# Mutating a minibinder against a bacterial ABM domain-containing protein

The target is a bacterial ABM domain-containing protein.

Target sequence: MASSLFRTRESPWTRRGPHRGCSTLSWNPHDRSGYSRGGLRHVGRYEGVTMLAMWVKVRVKPQLRQRFLEAIEVDALGSERDEPGCLRFNVLQDERDENVYYFYEVYEDQAALEAHRTMPHYAVWRAAADTLDGPAEATRCKTVFPAGRAYWAKP

Starting binder sequence: MDESQVETVIEQLIKFQNDPEYQKSVIKALFEIGQAKIFKKAYDELPDNIKKILKSILKELSK

Backbone model:
Amino acid sequence: MASSLFRTRESPWTRRGPHRGCSTLSWNPHDRSGYSRGGLRHVGRYEGVTMLAMWVKVRVKPQLRQRFLEAIEVDALGSERDEPGCLRFNVLQDERDENVYYFYEVYEDQAALEAHRTMPHYAVWRAAADTLDGPAEATRCKTVFPAGRAYWAKP
Amino acid sequence: MDESQVETVIEQLIKFQNDPEYQKSVIKALFEIGQAKIFKKAYDELPDNIKKILKSILKELSK
């Protein structure tokens, strides 16, 4: 699927910095089931569900702001309404630069993010790429706090 | 495809009657992600100018 609407994706591996060693905390090399099924032992047991978040920064062409806002609203509201696996989709405007927006997107897992990219409301947003001044910048994240599925579940 | 997904797209297309290039881009993006079946469900509801754009894209794809 040619799904990349924007030239936003640096490898997630490089975005976290060169010394992201992470050897640290609850890693137990003997607990293979923790690694293969849930990641680190503490993560797999305590917070067996870690949500996938996307942090996206965009800059808008001011003269196309209205079309930008209408397109992302369709995507954001459609995602929360129609995608069981899209847990949050919030659009934020930078208080210091009205032409800069951030999207805070939270998905249940990778499969949910991939499903998002097949949705009609996503196509509406994808078609509005020309409203942007330069490429969108996306950062892939895991949730840390709050822990657990209950907080993240939709009402 | 449920009804809210169809309504969402159709309402967006209708809202931008004065921007046929954006309308075309939306329709193309739907084909690219495999969601053009929306238009089978909603064809009779489409304004004539949208039907025209859709037919033009279908010609391009049918080579």

All structures and binding outcomes described here are computed rather than measured.

## Round 1: Met1 and Ser4

Proline in place of the binder's Met1, with arginine in place of Ser4, is predicted to be beneficial. In helix 1, Ser4 hydrogen-bonds to target Asp82, whereas Arg4 forms a salt bridge with it and lies against target Arg81 despite their shared charge. The salt bridge may outweigh the fading contact between position 1 and target Pro120, but neither mutation is tested alone. Both are carried forward.

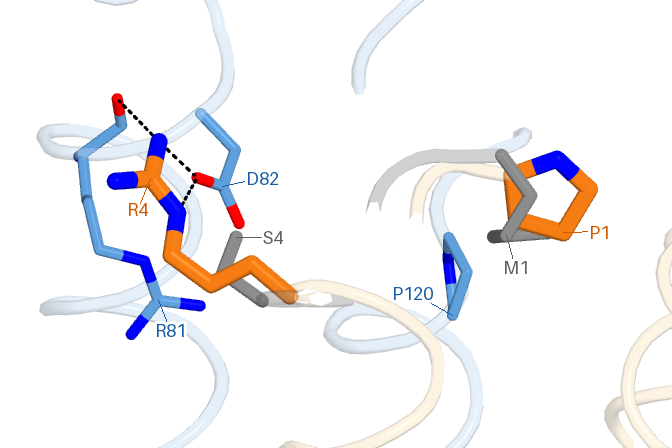
Arginine in place of Ser4 and proline in place of Met1 near target Arg81, Asp82 and Pro120, with old side chains gray, new ones orange and target residues blue. Throughout, dashed lines are the polar contacts of just the one model drawn; the discussion ignores those that don't recur across predictions.

## Round 2: Gln35

Serine in place of Gln35, in the loop after helix 2, is predicted to be deleterious. Both residues hydrogen-bond to the backbone of target Thr118, but only glutamine also rests against target Pro120. Serine is probably too short to do both, and Gln35 stays.

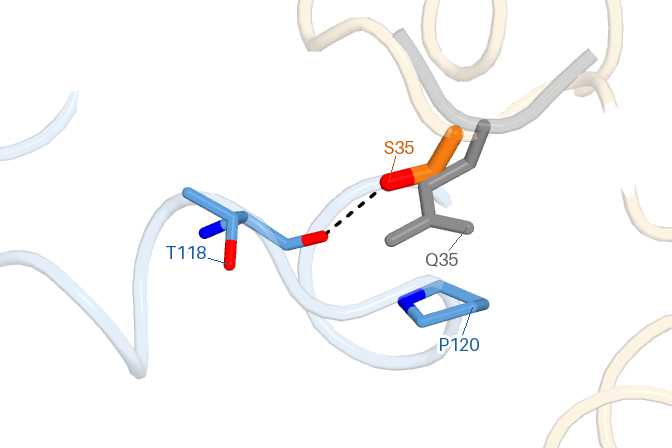
Serine in place of Gln35, beside target Thr118 and Pro120.

## Round 3: Arg4 and Gln5

Asparagine in place of Arg4 and tryptophan in place of Gln5 are together predicted to be strongly deleterious. Asn4 still touches target Arg81 but, being uncharged, loses the salt bridge to Asp82. Trp5 keeps the contact with target Pro120, while binder Ile38 loses it. Lost charge pairing and added bulk could both contribute, and neither mutation is kept.

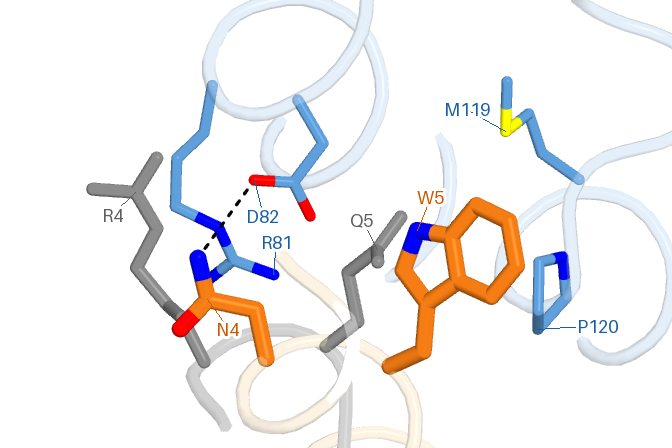
Asparagine in place of Arg4 and tryptophan in place of Gln5, near target Arg81, Asp82 and Pro120.

## Round 4: Val26

With leucine in place of Val26 in helix 2, the predicted effect is beneficial. Valine meets only target Ala127, while the longer leucine also reaches Ala123 and Val124. Fuller coverage of this nonpolar patch plausibly explains the gain. Other contacts shift too: binder Ile33 picks up target Met119 and Tyr122, and binder Thr8 loses its hydrogen bond to target Arg81. Leu26 joins the best design so far.

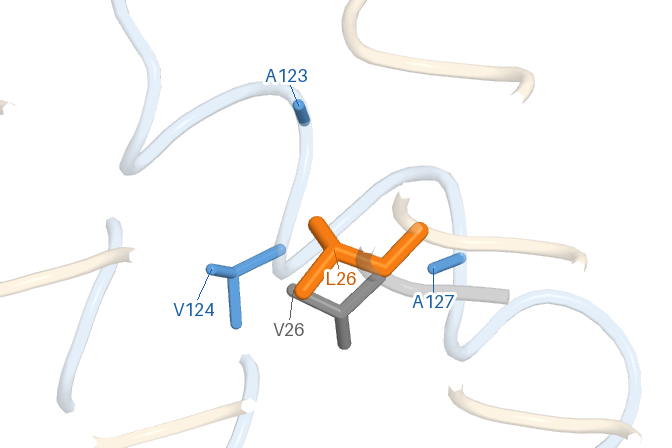
Leucine in place of Val26, with target Ala123, Val124 and Ala127.

## Round 5: Gln5 and Ile38

Phenylalanine in place of Gln5, paired with valine in place of Ile38 in helix 3, is predicted to be strongly deleterious. Beforehand, Gln5 lies against target Met119 and Pro120, and Ile38 grazes that proline. The variant cannot be placed reliably on the target, so its contacts are unknown. It is dropped.

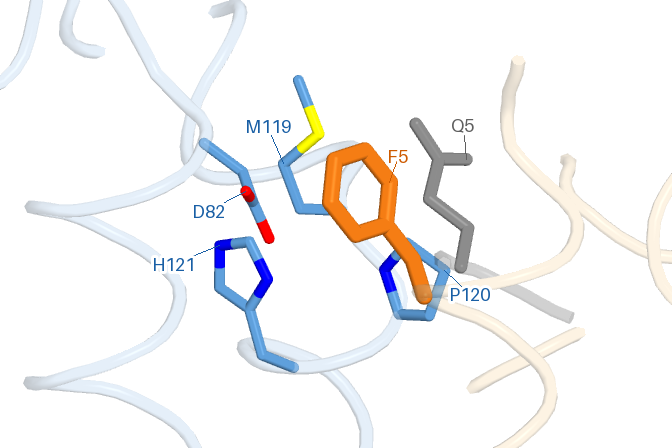
Phenylalanine in place of Gln5, near target Asp82, Met119, Pro120 and His121.

## Round 6: Glu32

Aspartate in place of Glu32 in helix 2 is deleterious in the prediction. The salt bridge with target Arg126 survives the shorter side chain. Elsewhere, binder Gln5 loses target Met119 and binder Ile38 gains target Pro120, which offers no clear explanation. Glu32 is retained.

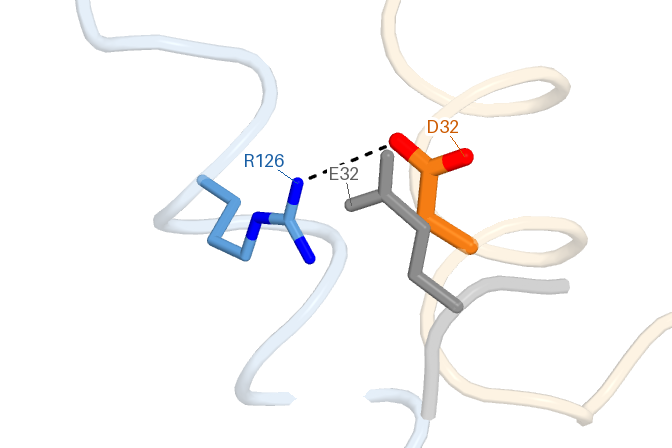
Aspartate in place of Glu32 beside target Arg126, with the old binder overlaid on the new pose.

## Round 7: Arg4, Tyr22 and Leu26

This round puts lysine in place of Arg4, tryptophan in place of Tyr22 and valine in place of Leu26, a combination predicted to be strongly deleterious. Lys4 remains positive but loses the salt bridge to target Asp82, and Val26 gives up target Ala123 and Val124. In helix 2, Trp22 spreads across target Arg67, Val124, Ala127 and Ala128, without tyrosine's hydrogen bond to the Val124 backbone. The broader ring apparently cannot offset the losses, though the effects are not separable. All three are discarded.

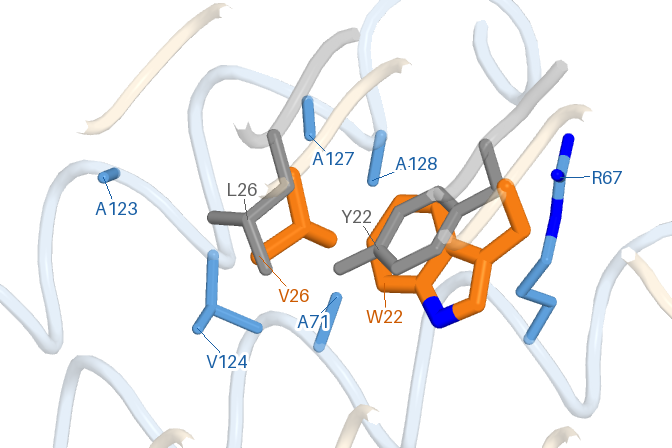
Tryptophan in place of Tyr22 and valine in place of Leu26, with target Arg67, Ala123, Val124, Ala127 and Ala128.

## Round 8: Gln12 and Leu30

Proline in place of Gln12 and methionine in place of Leu30 are predicted to be highly deleterious as a pair. Position 12 still touches target Val124, and position 30, in helix 2, still meets target Pro120 and Ala123. These contacts do not explain the drop, but proline lacks a backbone amide hydrogen and may destabilize helix 1. Neither mutation is adopted.

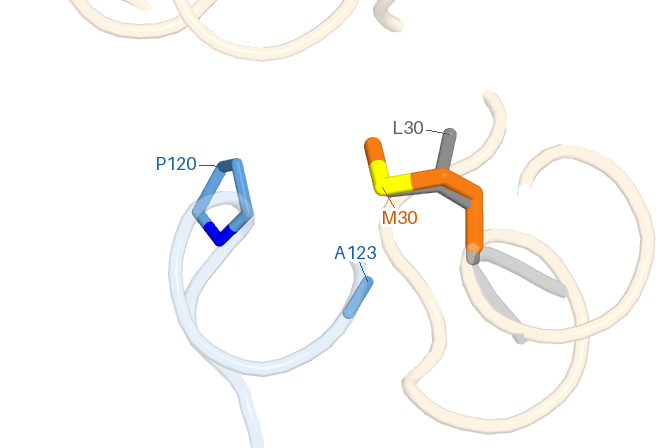
Methionine in place of Leu30, beside target Pro120 and Ala123.

## Round 9: Glu32 and Ile33

Combining aspartate in place of Glu32 with valine in place of Ile33 is predicted to be deleterious. Asp32 holds the salt bridge to target Arg126. At the end of helix 2, the smaller Val33 keeps target Thr118 and Tyr122 but loses Met119. Since Asp32 alone is already unfavorable in this background, valine's share is uncertain. The best design so far is unchanged.

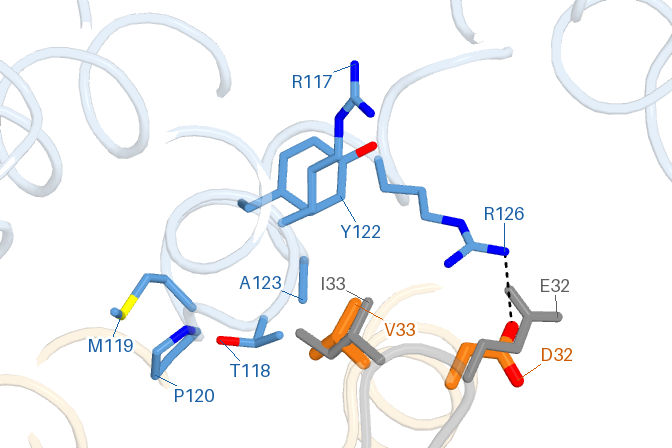
Aspartate in place of Glu32 and valine in place of Ile33, near target Thr118, Met119, Tyr122 and Arg126.

## Round 10: Thr8, Leu30 and Ile33

For aspartate in place of Thr8, phenylalanine in place of Leu30 and threonine in place of Ile33, the predicted effect is strongly deleterious. Thr8, in helix 1, only brushes target Val74 and Val124, while Leu30 and Ile33 cover much of the target stretch from Thr118 to Ala123. A bulky ring and a polar side chain might fit that surface poorly, but no dependable pose emerges to check this. The variant is set aside.

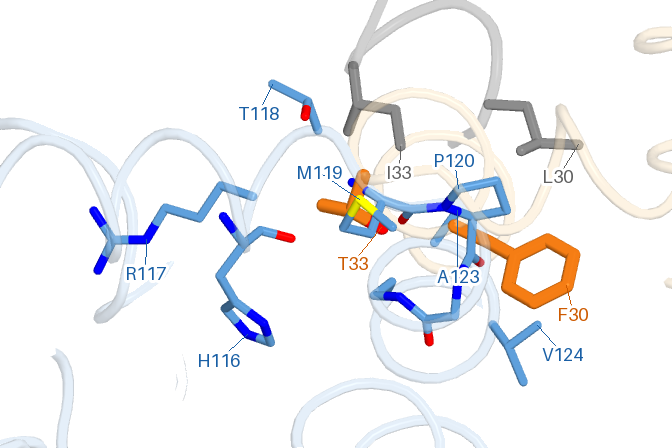
Phenylalanine in place of Leu30 and threonine in place of Ile33, overlaid on the earlier design's pose near target Thr118, Pro120, Tyr122 and Ala123.

## Round 11: Tyr22, Ile38 and Leu54

Phenylalanine in place of Tyr22, with valine in place of both Ile38 and Leu54, is predicted to be beneficial. Lacking the hydroxyl, Phe22 gives up the hydrogen bond to the backbone of target Val124 and touches target Ala128 as well as Ala127, which binder Leu26 releases. Position 38 still only skims target Pro120, and position 54, in helix 4, makes no lasting target contact before or after. A nonpolar ring may suit the alanines, although the valines could also matter. All three are carried forward.

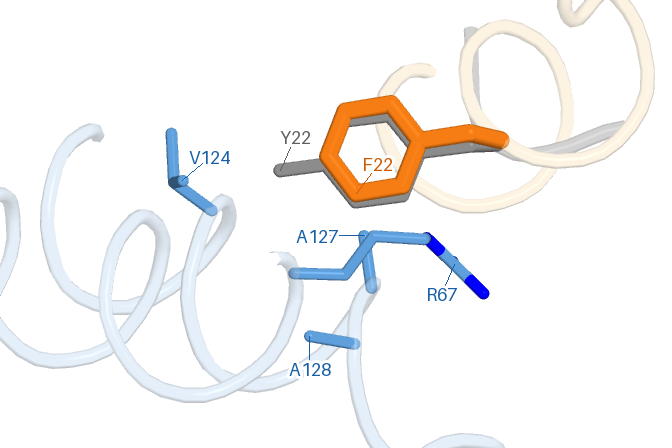
Phenylalanine in place of Tyr22, with target Arg67, Val124, Ala127 and Ala128.

## Round 12: Arg4, Val9 and Lys15

Helix 1 receives lysine in place of Arg4, isoleucine in place of Val9 and phenylalanine in place of Lys15, and the result is predicted to be strongly deleterious. In the best design so far, Arg4 and Lys15 form salt bridges with target Asp82 and Glu70, respectively, while Val9 hardly reaches target Pro120. Phenylalanine cannot form a salt bridge, a possible cause, but the variant's placement is too uncertain to tell. None of the mutations is kept.

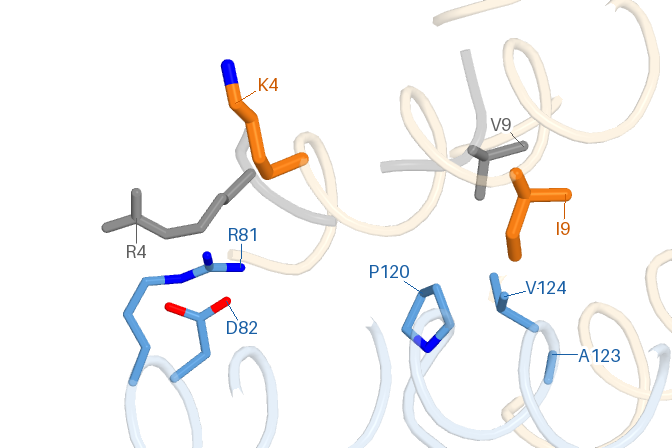
Lysine in place of Arg4 and isoleucine in place of Val9, overlaid on the earlier design's pose near target Arg81, Asp82 and Pro120.

## Round 13: Gln5 and Lys28

Aspartate in place of Gln5 plus glutamate in place of Lys28 is predicted to be severely deleterious. Gln5 rests on target Pro120, whereas Lys28, in helix 2, has no consistent target partner. The variant yields no trustworthy complex, so repulsion between Asp5 and target Asp82 is only a conjecture. Both mutations are dropped.

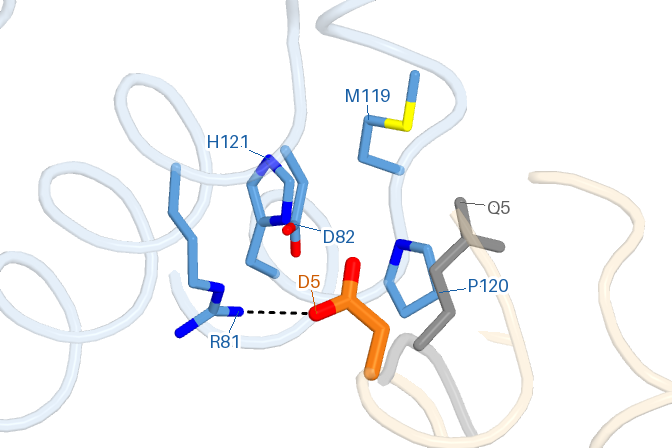
Aspartate in place of Gln5, near target Arg81, Asp82, Met119 and Pro120.

## Round 14: Ser25

Alanine in place of Ser25 in helix 2 is predicted to be neutral. Either small residue sits against target Ala127, suggesting that the hydroxyl adds little. Ser25 stays.

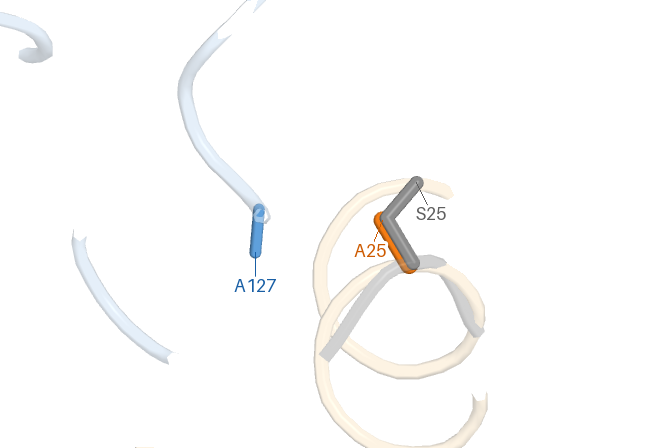
Alanine in place of Ser25, beside target Ala127.

## Round 15: Gly34

With alanine in place of Gly34, the predicted effect is deleterious. Neither residue touches the target steadily, so contacts give no explanation. The loop after helix 2 may need a backbone shape that glycine adopts more easily. Gly34 is retained.

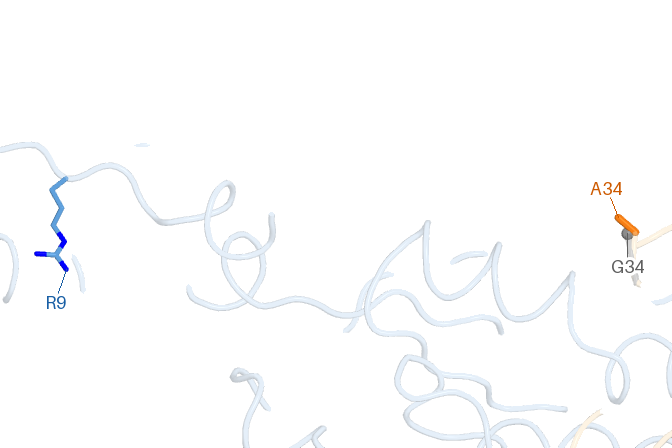
Alanine in place of Gly34, shown with target Arg9.

## Round 16: Ile10 and Glu32

Together, valine in place of Ile10 and aspartate in place of Glu32 are predicted to be neutral. Position 10, in helix 1, has no persistent target contact with either residue, and the salt bridge from position 32 to target Arg126 remains. Val10 or the mutations from round 11 may offset aspartate's earlier cost. The pair is not carried forward.

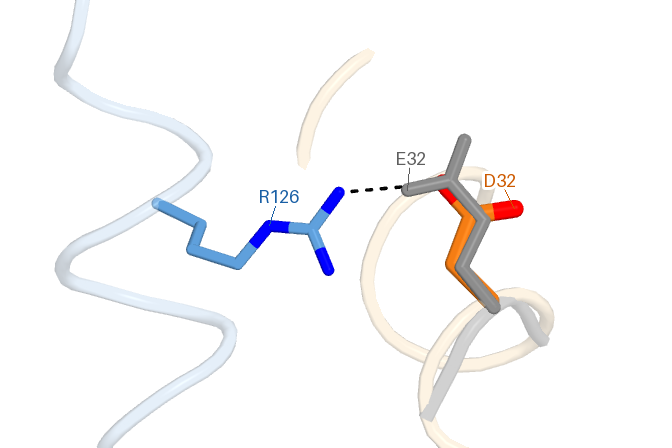
Aspartate in place of Glu32, beside target Arg126.

## What the predictions favor

The best design overall comes from round 11 and is predicted to be far better than the start. It carries Pro1, Arg4, Phe22, Leu26, Val38 and Val54.

Final binder sequence: PDERQVETVIEQLIKFQNDPEFQKSLIKALFEIGQAKVFKKAYDELPDNIKKIVKSILKELSK

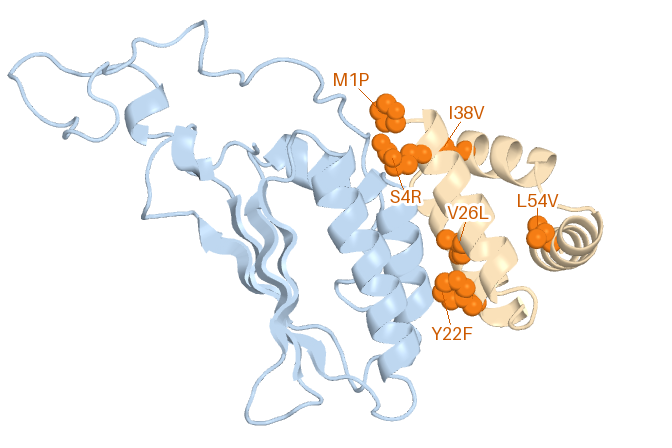
The final complex, with the target pale blue, the binder pale orange and side chains that differ from the start as orange spheres.

The predictions favor a nonpolar face on binder helix 2, with Phe22, Leu26, Leu30 and Ile33 covering the target from Thr118 to Ala128 and small residues at 25 and 29 facing its alanines. Leucine at 26 has the clearest support, as the only gain from a lone mutation.

Around this patch, the favored design pairs binder Arg4 with target Asp82, binder Lys15 with target Glu70 and binder Glu32 with target Arg126. Its glutamines at 5 and 35 lie on target Pro120, the latter also hydrogen-bonding to the backbone of target Thr118, while its Gln12 meets target Val124.

The predictions argue against serine at 35 and alanine at 34, and aspartate at 32 is at best neutral. With less certainty, because the evidence comes from combined mutations, they also disfavor replacing Arg4, Lys15, Leu30 or Ile33, putting an aromatic or acidic residue at 5, and introducing proline within helix 1.